The target is the large ribosomal subunit protein uL29 of a Chitinophagales bacterium: MAKQKLNMKELTTEEIVDKLKEDSSHYTKMKFNHVVTTLENPMTLRRLRRDIARMKTELKARSTAKNIALA

The starting binder is a 121-residue nanobody: QVQLVESGGGLVQAGGSLRLSCAASGFTVSEGNMRWYRQAPGKEREWVAAILRREGRTYYADSVKGRFTISRDNAKNTVYLQMNSLKPEDTAVYYCNVAFPEPGSFGDQYWGQGTQVTVSA

Predicted starting complex, target first:
């Protein structure tokens, strides 16, 4: 089977909520356990923070779209 | 090589039940988010159910809640969709899917080939 990149819009709202919880916890653990030089690639933390922000934006957009459809 | 092979589809009368299987190879089913999708003729593919990696939390589309159950057998490396109280509107090709999210990435996904489910009135 061919591998396909998964984008955020292909996740259900429940999957985004679950990933957001997990990634936020992961980010906190990485920051807390980052004792100076534990991580060789600080871009991993930056990418994780960015993706957390993007997931929050997507959840807000879905909530707004639902409210419009209900009106 | 990640592979997903669906089976268990068929023709069933409304009110009946079917159990779909998704046999996985090339990975352990607890490593990924395992999902079922369906696509009815002339409609867009829609998500049906998911069982998430590790702890195996389950989620369902509103249209199937209370009727469908997703489950996972790690020993057989297989995911199931138990479909009860089937309705004609459940008629579709059902696809198994796996997603492998990672920290800092949404990751990759893989699709099975699908199995036909037909529910007659």
């Amino acid at each position: 089977m061919a591998k396909q990149k998964l984008n955020m819009k292909e996740l259900t709202t429940e999957e985004i909520v679950d990933k957001l919880k997990e990634d936020s916890s992961h980010y906190t653990k990485m920051k807390f356990n980052h004792v100076v030089t534990t991580l060789e690639n600080p871009m991993t933390l930056r990418r994780l923070r960015r993706d957390i922000a993007r997931m929050k934006t997507e959840l807000k957009a879905r909530s707004t779209a639902k409210n419009i459809a209900l009106a | 090589q990640v592979q997903l092979v669906e089976s268990g589809g068929g023709l069933v009368q409304a009110g009946g039940s079917l159990r779909l299987s998704c046999a996985a190879s090339g990975f352990t089913v607890s490593e990924g988010n395992m999902r079922w999708y369906r696509q009815a003729p002339g409609k867009e593919r829609e998500w049906v159910a998911a069982i998430l990696r590790r702890e195996g939390r389950t989620y369902y589309a509103d249209s199937v809640k209370g009727r469908f159950t997703i489950s996972r057998d790690n020993a057989k490396n297989t995911v199931y969709l138990q479909m009860n109280s089937l309705k004609p509107e459940d008629t579709a090709v059902y696809y198994c899917n796996v997603a492998f999210p990672e920290p800092g990435s949404f990751g990759d996904q893989y699709w099975g080939q699908g199995t036909q489910v037909t529910v007659s009135a």

The site comprises the target's N-terminal tail and the helix that follows it. The binder's CDR3 pairs with the tail through backbone hydrogen bonds and reaches a nonpolar patch around target M8 and L11, while arginines from CDR1 and CDR2 meet the helix's acidic residues. Numbering is sequential along each chain and follows no antibody scheme. All structures and effects here are model predictions, untested by experiment. Each mutant is compared with its parent, the best design so far, and only gains are carried forward.

The first mutant, R35->I with Y110->E, is a predicted loss. In the parent, R35 forms a salt bridge with target E15 and a hydrogen bond to the backbone of E10, and Y110 rests against target K3. Isoleucine can make neither polar bond, but the mutant cannot be placed reliably on the target, and either change may be responsible.

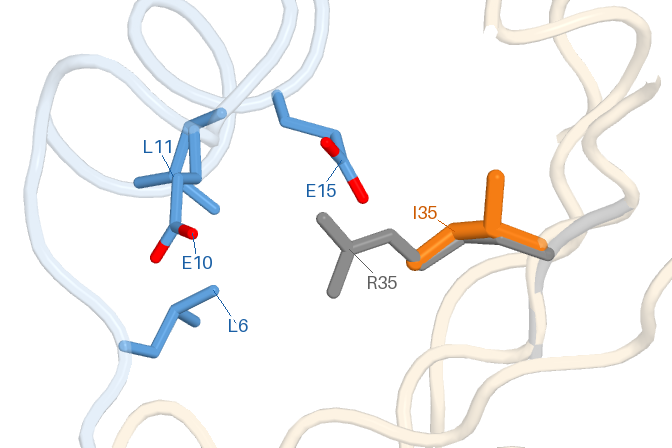
R35->I laid onto the parent's pose near target E10 and E15, with the old side chain gray, the new one orange and the target blue. Throughout, dashed lines are the polar contacts of just the one model drawn; the description keeps to bonds found in a majority of the models.

F106->Y with D108->E leaves predicted binding about the same. The longer glutamate gains a salt bridge to target K3. Tyrosine keeps the phenylalanine's contacts with target M8 and K19 but trades L11 and M55 for L6 and N7. The effects may cancel, or both may be small.

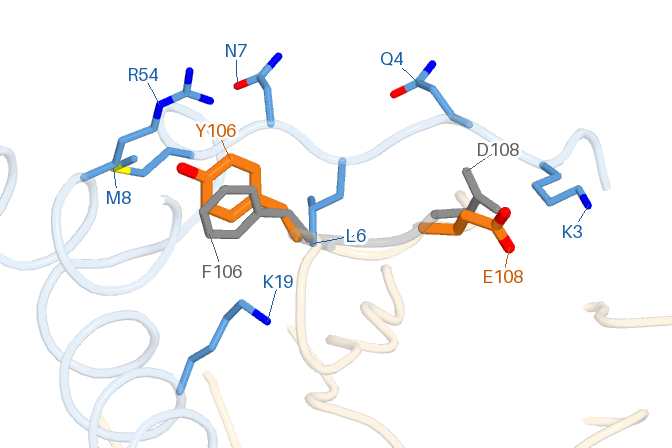
F106->Y and D108->E with target K3, L6, N7, M8 and K19.

With F106->P and G107->N, the nanobody is predicted to bind worse. The parent's F106 covers the nonpolar patch, and G107 pairs backbone to backbone with target L6. Proline removes the aromatic ring and restricts the loop, which could disturb both interactions, though no dependable model of the complex shows this.

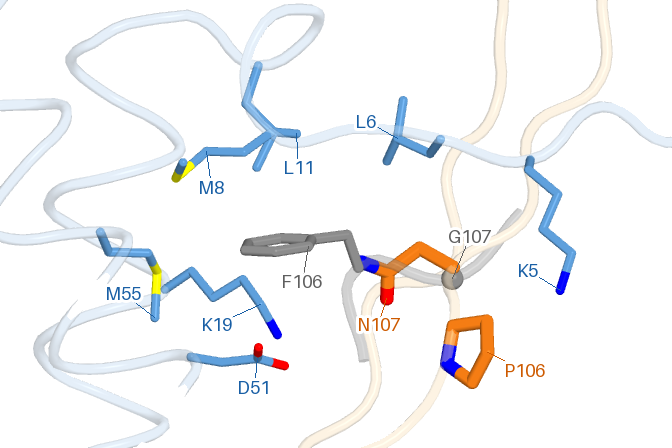
F106->P and G107->N laid onto the parent's pose, with target L6, M8, L11 and M55.

R54->I with G107->Q also gives a poorer predicted binder. Isoleucine cannot replace the salt bridge from binder R54 to target E22, and glutamine adds a polar side chain where the loop meets target L6. The mutant's position is uncertain, and the two effects cannot be separated.

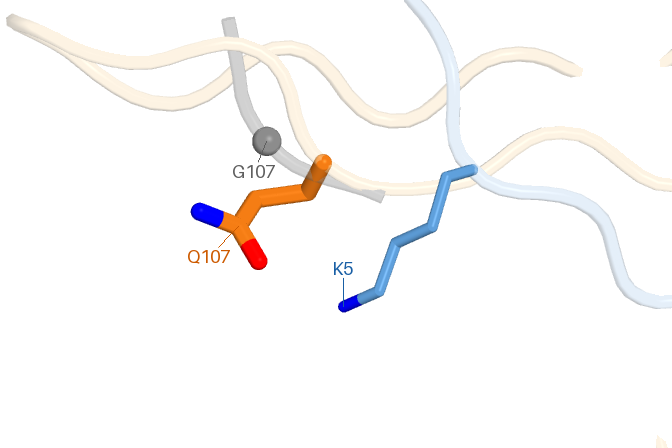
G107->Q beside target K5.

Combining L52->S with G107->S brings a predicted loss. Binder L52 lies against target D18 in the parent, and serine offers much less surface there. With no reliable placement of the mutant, however, the serine at 107 could equally be the cause.

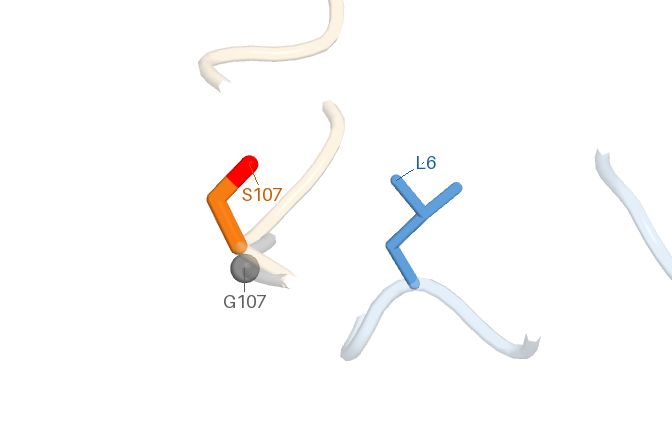
G107->S beside target L6.

The mutant carrying P101->L and G104->N is predicted to bind better and becomes the parent. Leucine keeps the proline's contact with target K19 and also reaches L11, while binder F106 gives up target L11 for N7. Asparagine, like the glycine before it, only grazes the target helix around R47 and L48. The leucine's nonpolar reach is a plausible explanation, but neither change is made alone.

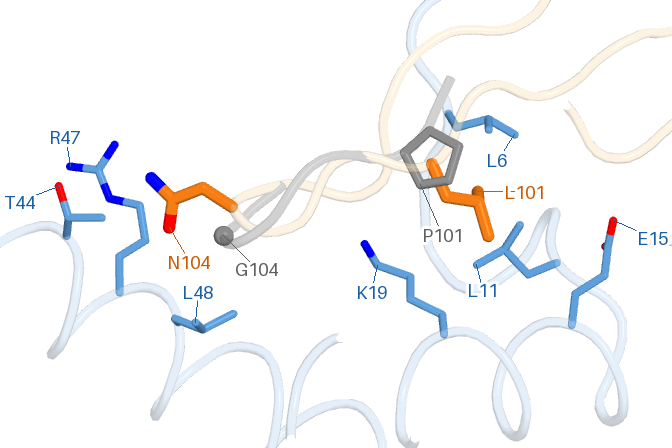
P101->L and G104->N with target L11, K19, T44, R47 and L48.

R57->T makes no appreciable difference to predicted binding. The arginine sits near target K21, a like charge, whereas threonine has no lasting contact with the target. The repulsion removed is probably weak, as it often is between flexible, solvated side chains, and the parent keeps R57.

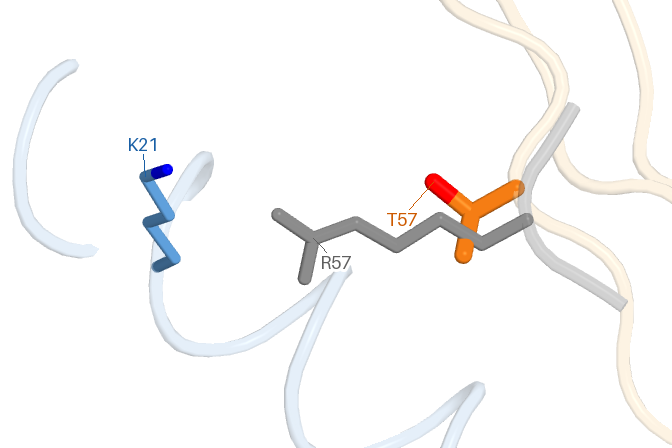
R57->T near target K21.

L52->F with D108->Y is likewise neutral in the prediction. Phenylalanine adds target E14 to the leucine's contacts with E15 and D18, and tyrosine leans on target K3 as the aspartate does. Elsewhere, binder R53 loses a salt bridge to target D18, and binder N33 and P103 lose touch with target E15 and H26, respectively. The extra bulk may cost as much as it adds.

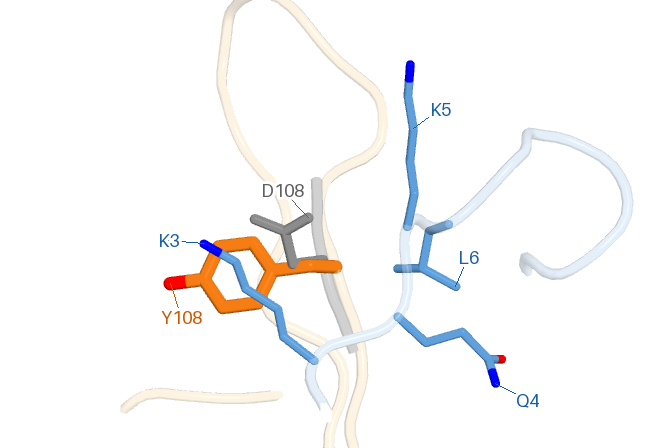
D108->Y alongside target residues K3 to L6.

R54->G with G107->H produces a large predicted loss. The side chain that pairs with target E22 is again removed, this time in favor of flexible glycine, and a polar ring replaces the glycine that bonds to target L6. No trustworthy complex emerges, so the share of each change is unknown.

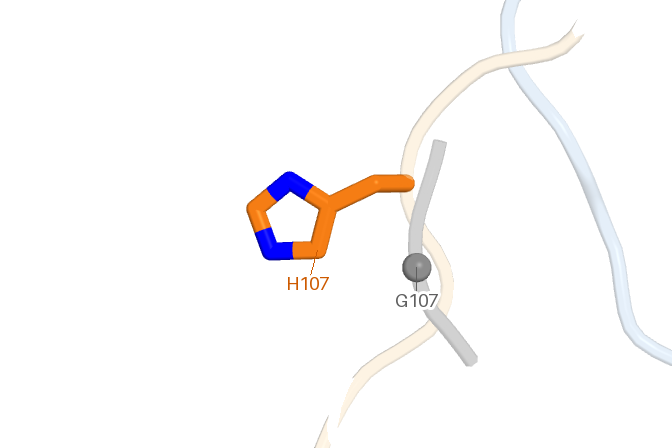
G107->H, with no target residue close enough to be drawn.

F106->W with G107->M yields a better predicted binder, and both changes are kept. Methionine preserves the backbone hydrogen bond to target L6 and lays its side chain against L6, N7, M8, L11 and K19. It thus takes over much of the surface held by F106, while the new tryptophan lies against target K5. The backbone hydrogen bonds from binder E102 and S105 to target K19 give way to one from L101.

Glycine is therefore not essential at 107. A flexible, nonpolar chain plausibly suits this patch better than the polar residues tried earlier, although every change at 107 comes with a second one, and methionine may need residue 106 to move aside.

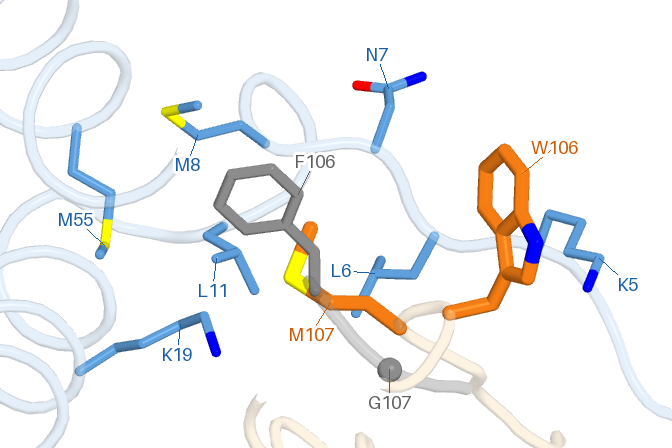
F106->W and G107->M with target K5, L6, M8, L11 and K19.

L101->W is predicted to bind far worse than this new parent. Leucine fits against target L11 and K19 and bonds to K19 through its backbone. An indole ring is probably too large for a surface shared with binder M107, though the mutant's placement is too uncertain to confirm crowding.

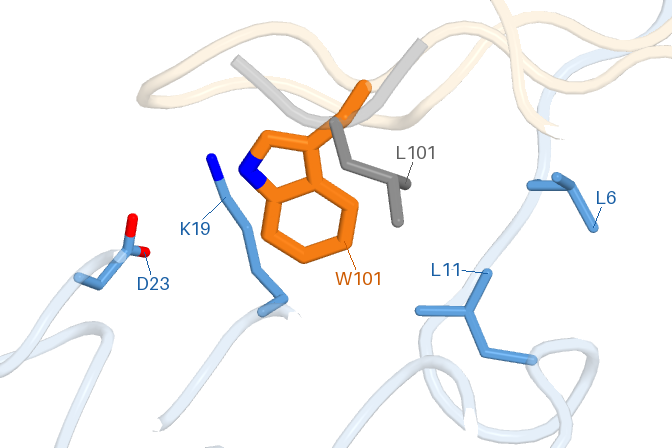
L101->W among target L6, L11, K19 and D23.

L52->T causes a large predicted loss. Leucine rests against target D18, whereas threonine holds no steady contact, and binder Q113 also parts from target M1. Even an acidic helix offers methylene groups for nonpolar contact, and the shorter, more polar threonine apparently fails to cover them.

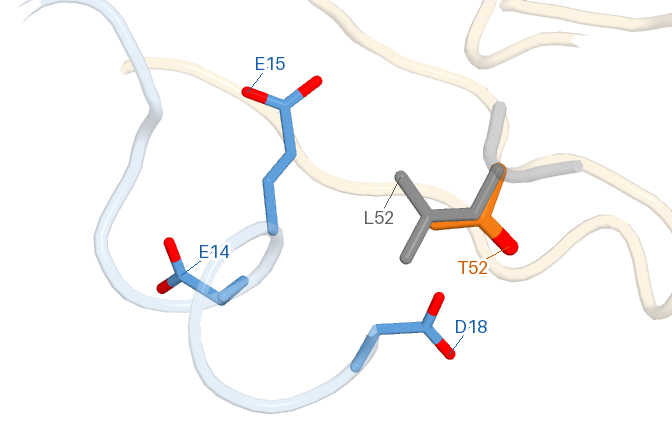
L52->T opposite target E14, E15 and D18.

Y59->T is a predicted gain and is carried forward. Threonine touches target E14 just as tyrosine does, and binder R35 loses its hydrogen bond to the backbone of target E10. These contacts do not explain the improvement, but position 59 evidently needs no aromatic ring.

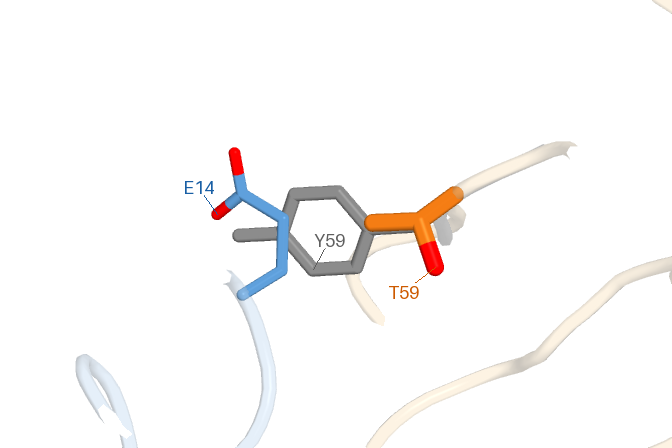
Y59->T beside target E14.

R53->M makes a far poorer predicted binder. The parent's arginine forms salt bridges with target D18 and E22, a helical turn apart. Methionine offers a long chain without the charge, and the mutant finds no well-defined position, which suggests that the charge pairing is what matters.

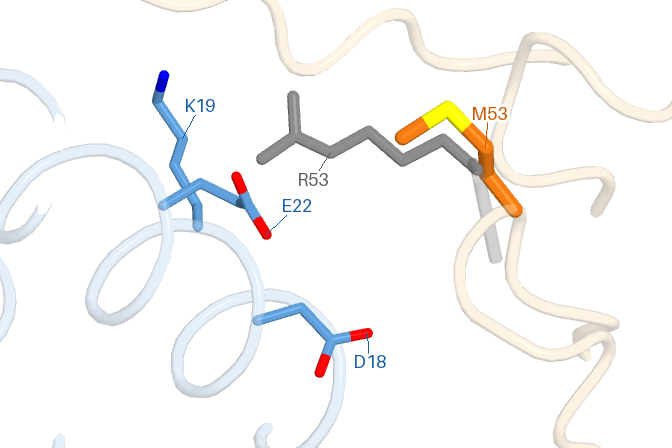
R53->M with target D18, K19 and E22.

L52->T together with N104->S is predicted to bind far worse. In the parent, L52 meets target D18 and N104 meets target T44; the mutant's contacts cannot be assigned with confidence. Because L52->T alone is very costly in the preceding parent, the result says little about serine at 104.

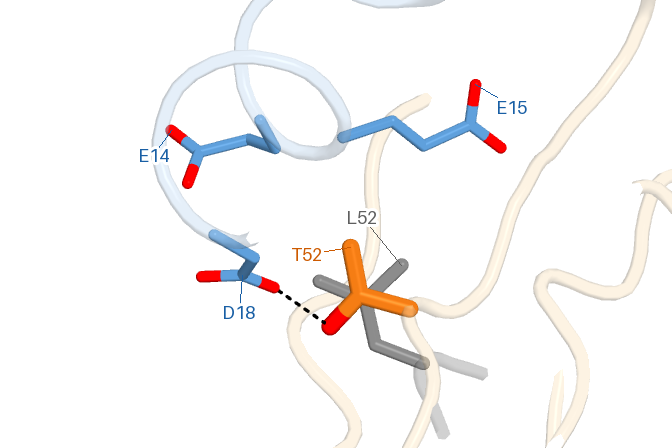
L52->T in the double mutant, with target E14, E15 and D18.

Q109->D leads to a large predicted loss. Glutamine lies along target Q4 and L6 and hydrogen-bonds to Q4, in part backbone to backbone. Aspartate loses these contacts and puts a negative charge near target E10. The binder shifts and, despite some new contacts, loses the backbone bonds from L101 to target K19 and from M107 to target L6. Repulsion and shorter reach probably combine to unseat the loop.

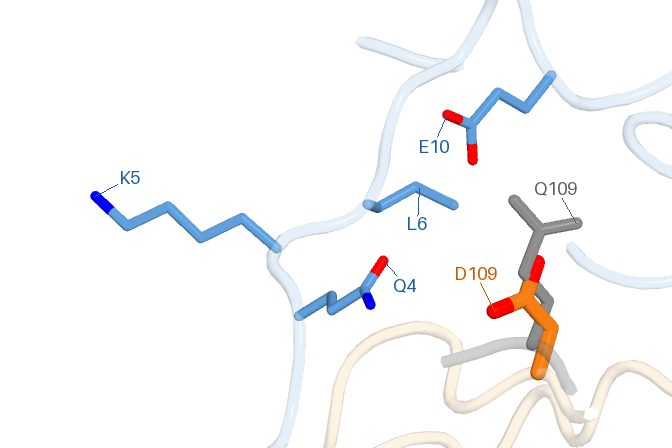
Q109->D with target Q4, K5, L6 and E10.

The best design overall carries Y59->T, P101->L, G104->N, F106->W and G107->M. It is predicted to bind far better than the starting nanobody, with moderate confidence in the modelled interface.

Its sequence is: QVQLVESGGGLVQAGGSLRLSCAASGFTVSEGNMRWYRQAPGKEREWVAAILRREGRTTYADSVKGRFTISRDNAKNTVYLQMNSLKPEDTAVYYCNVAFLEPNSWMDQYWGQGTQVTVSA

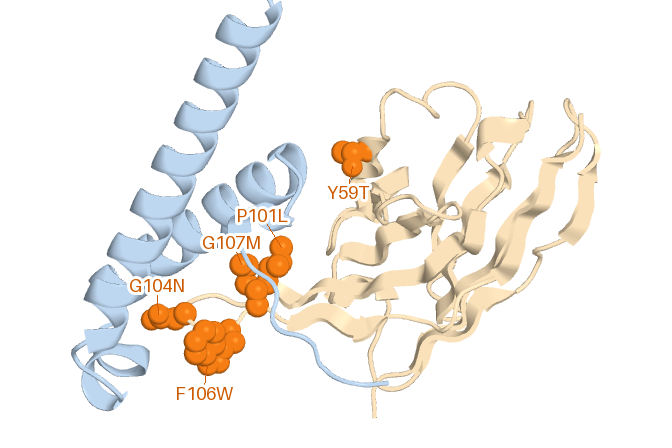
The whole final complex, with the target pale blue, the binder pale orange and the side chains that differ from the start as orange spheres.

Against this target, the predictions favor a CDR3 that pairs with the tail's backbone through positions 107 and 109 and covers the patch formed by target L6, M8, L11 and K19. Medium-sized nonpolar side chains suit that patch: leucine at 101 and methionine at 107, which arrive together with N104 and W106, respectively. Position 109 is better served by neutral, hydrogen-bonding glutamine than by aspartate.

Along the acidic helix, the predictions favor positive charge, most clearly binder R53 facing target D18 and E22, and probably R35 and R54 as well. Position 52 calls for a substantial nonpolar side chain, position 59 prefers threonine to tyrosine, and 57 and 108 appear tolerant. The changes to avoid are a very bulky ring at 101, a small polar residue at 52, loss of charge at 53, an acid at 109 and, less certainly, polar side chains at 107.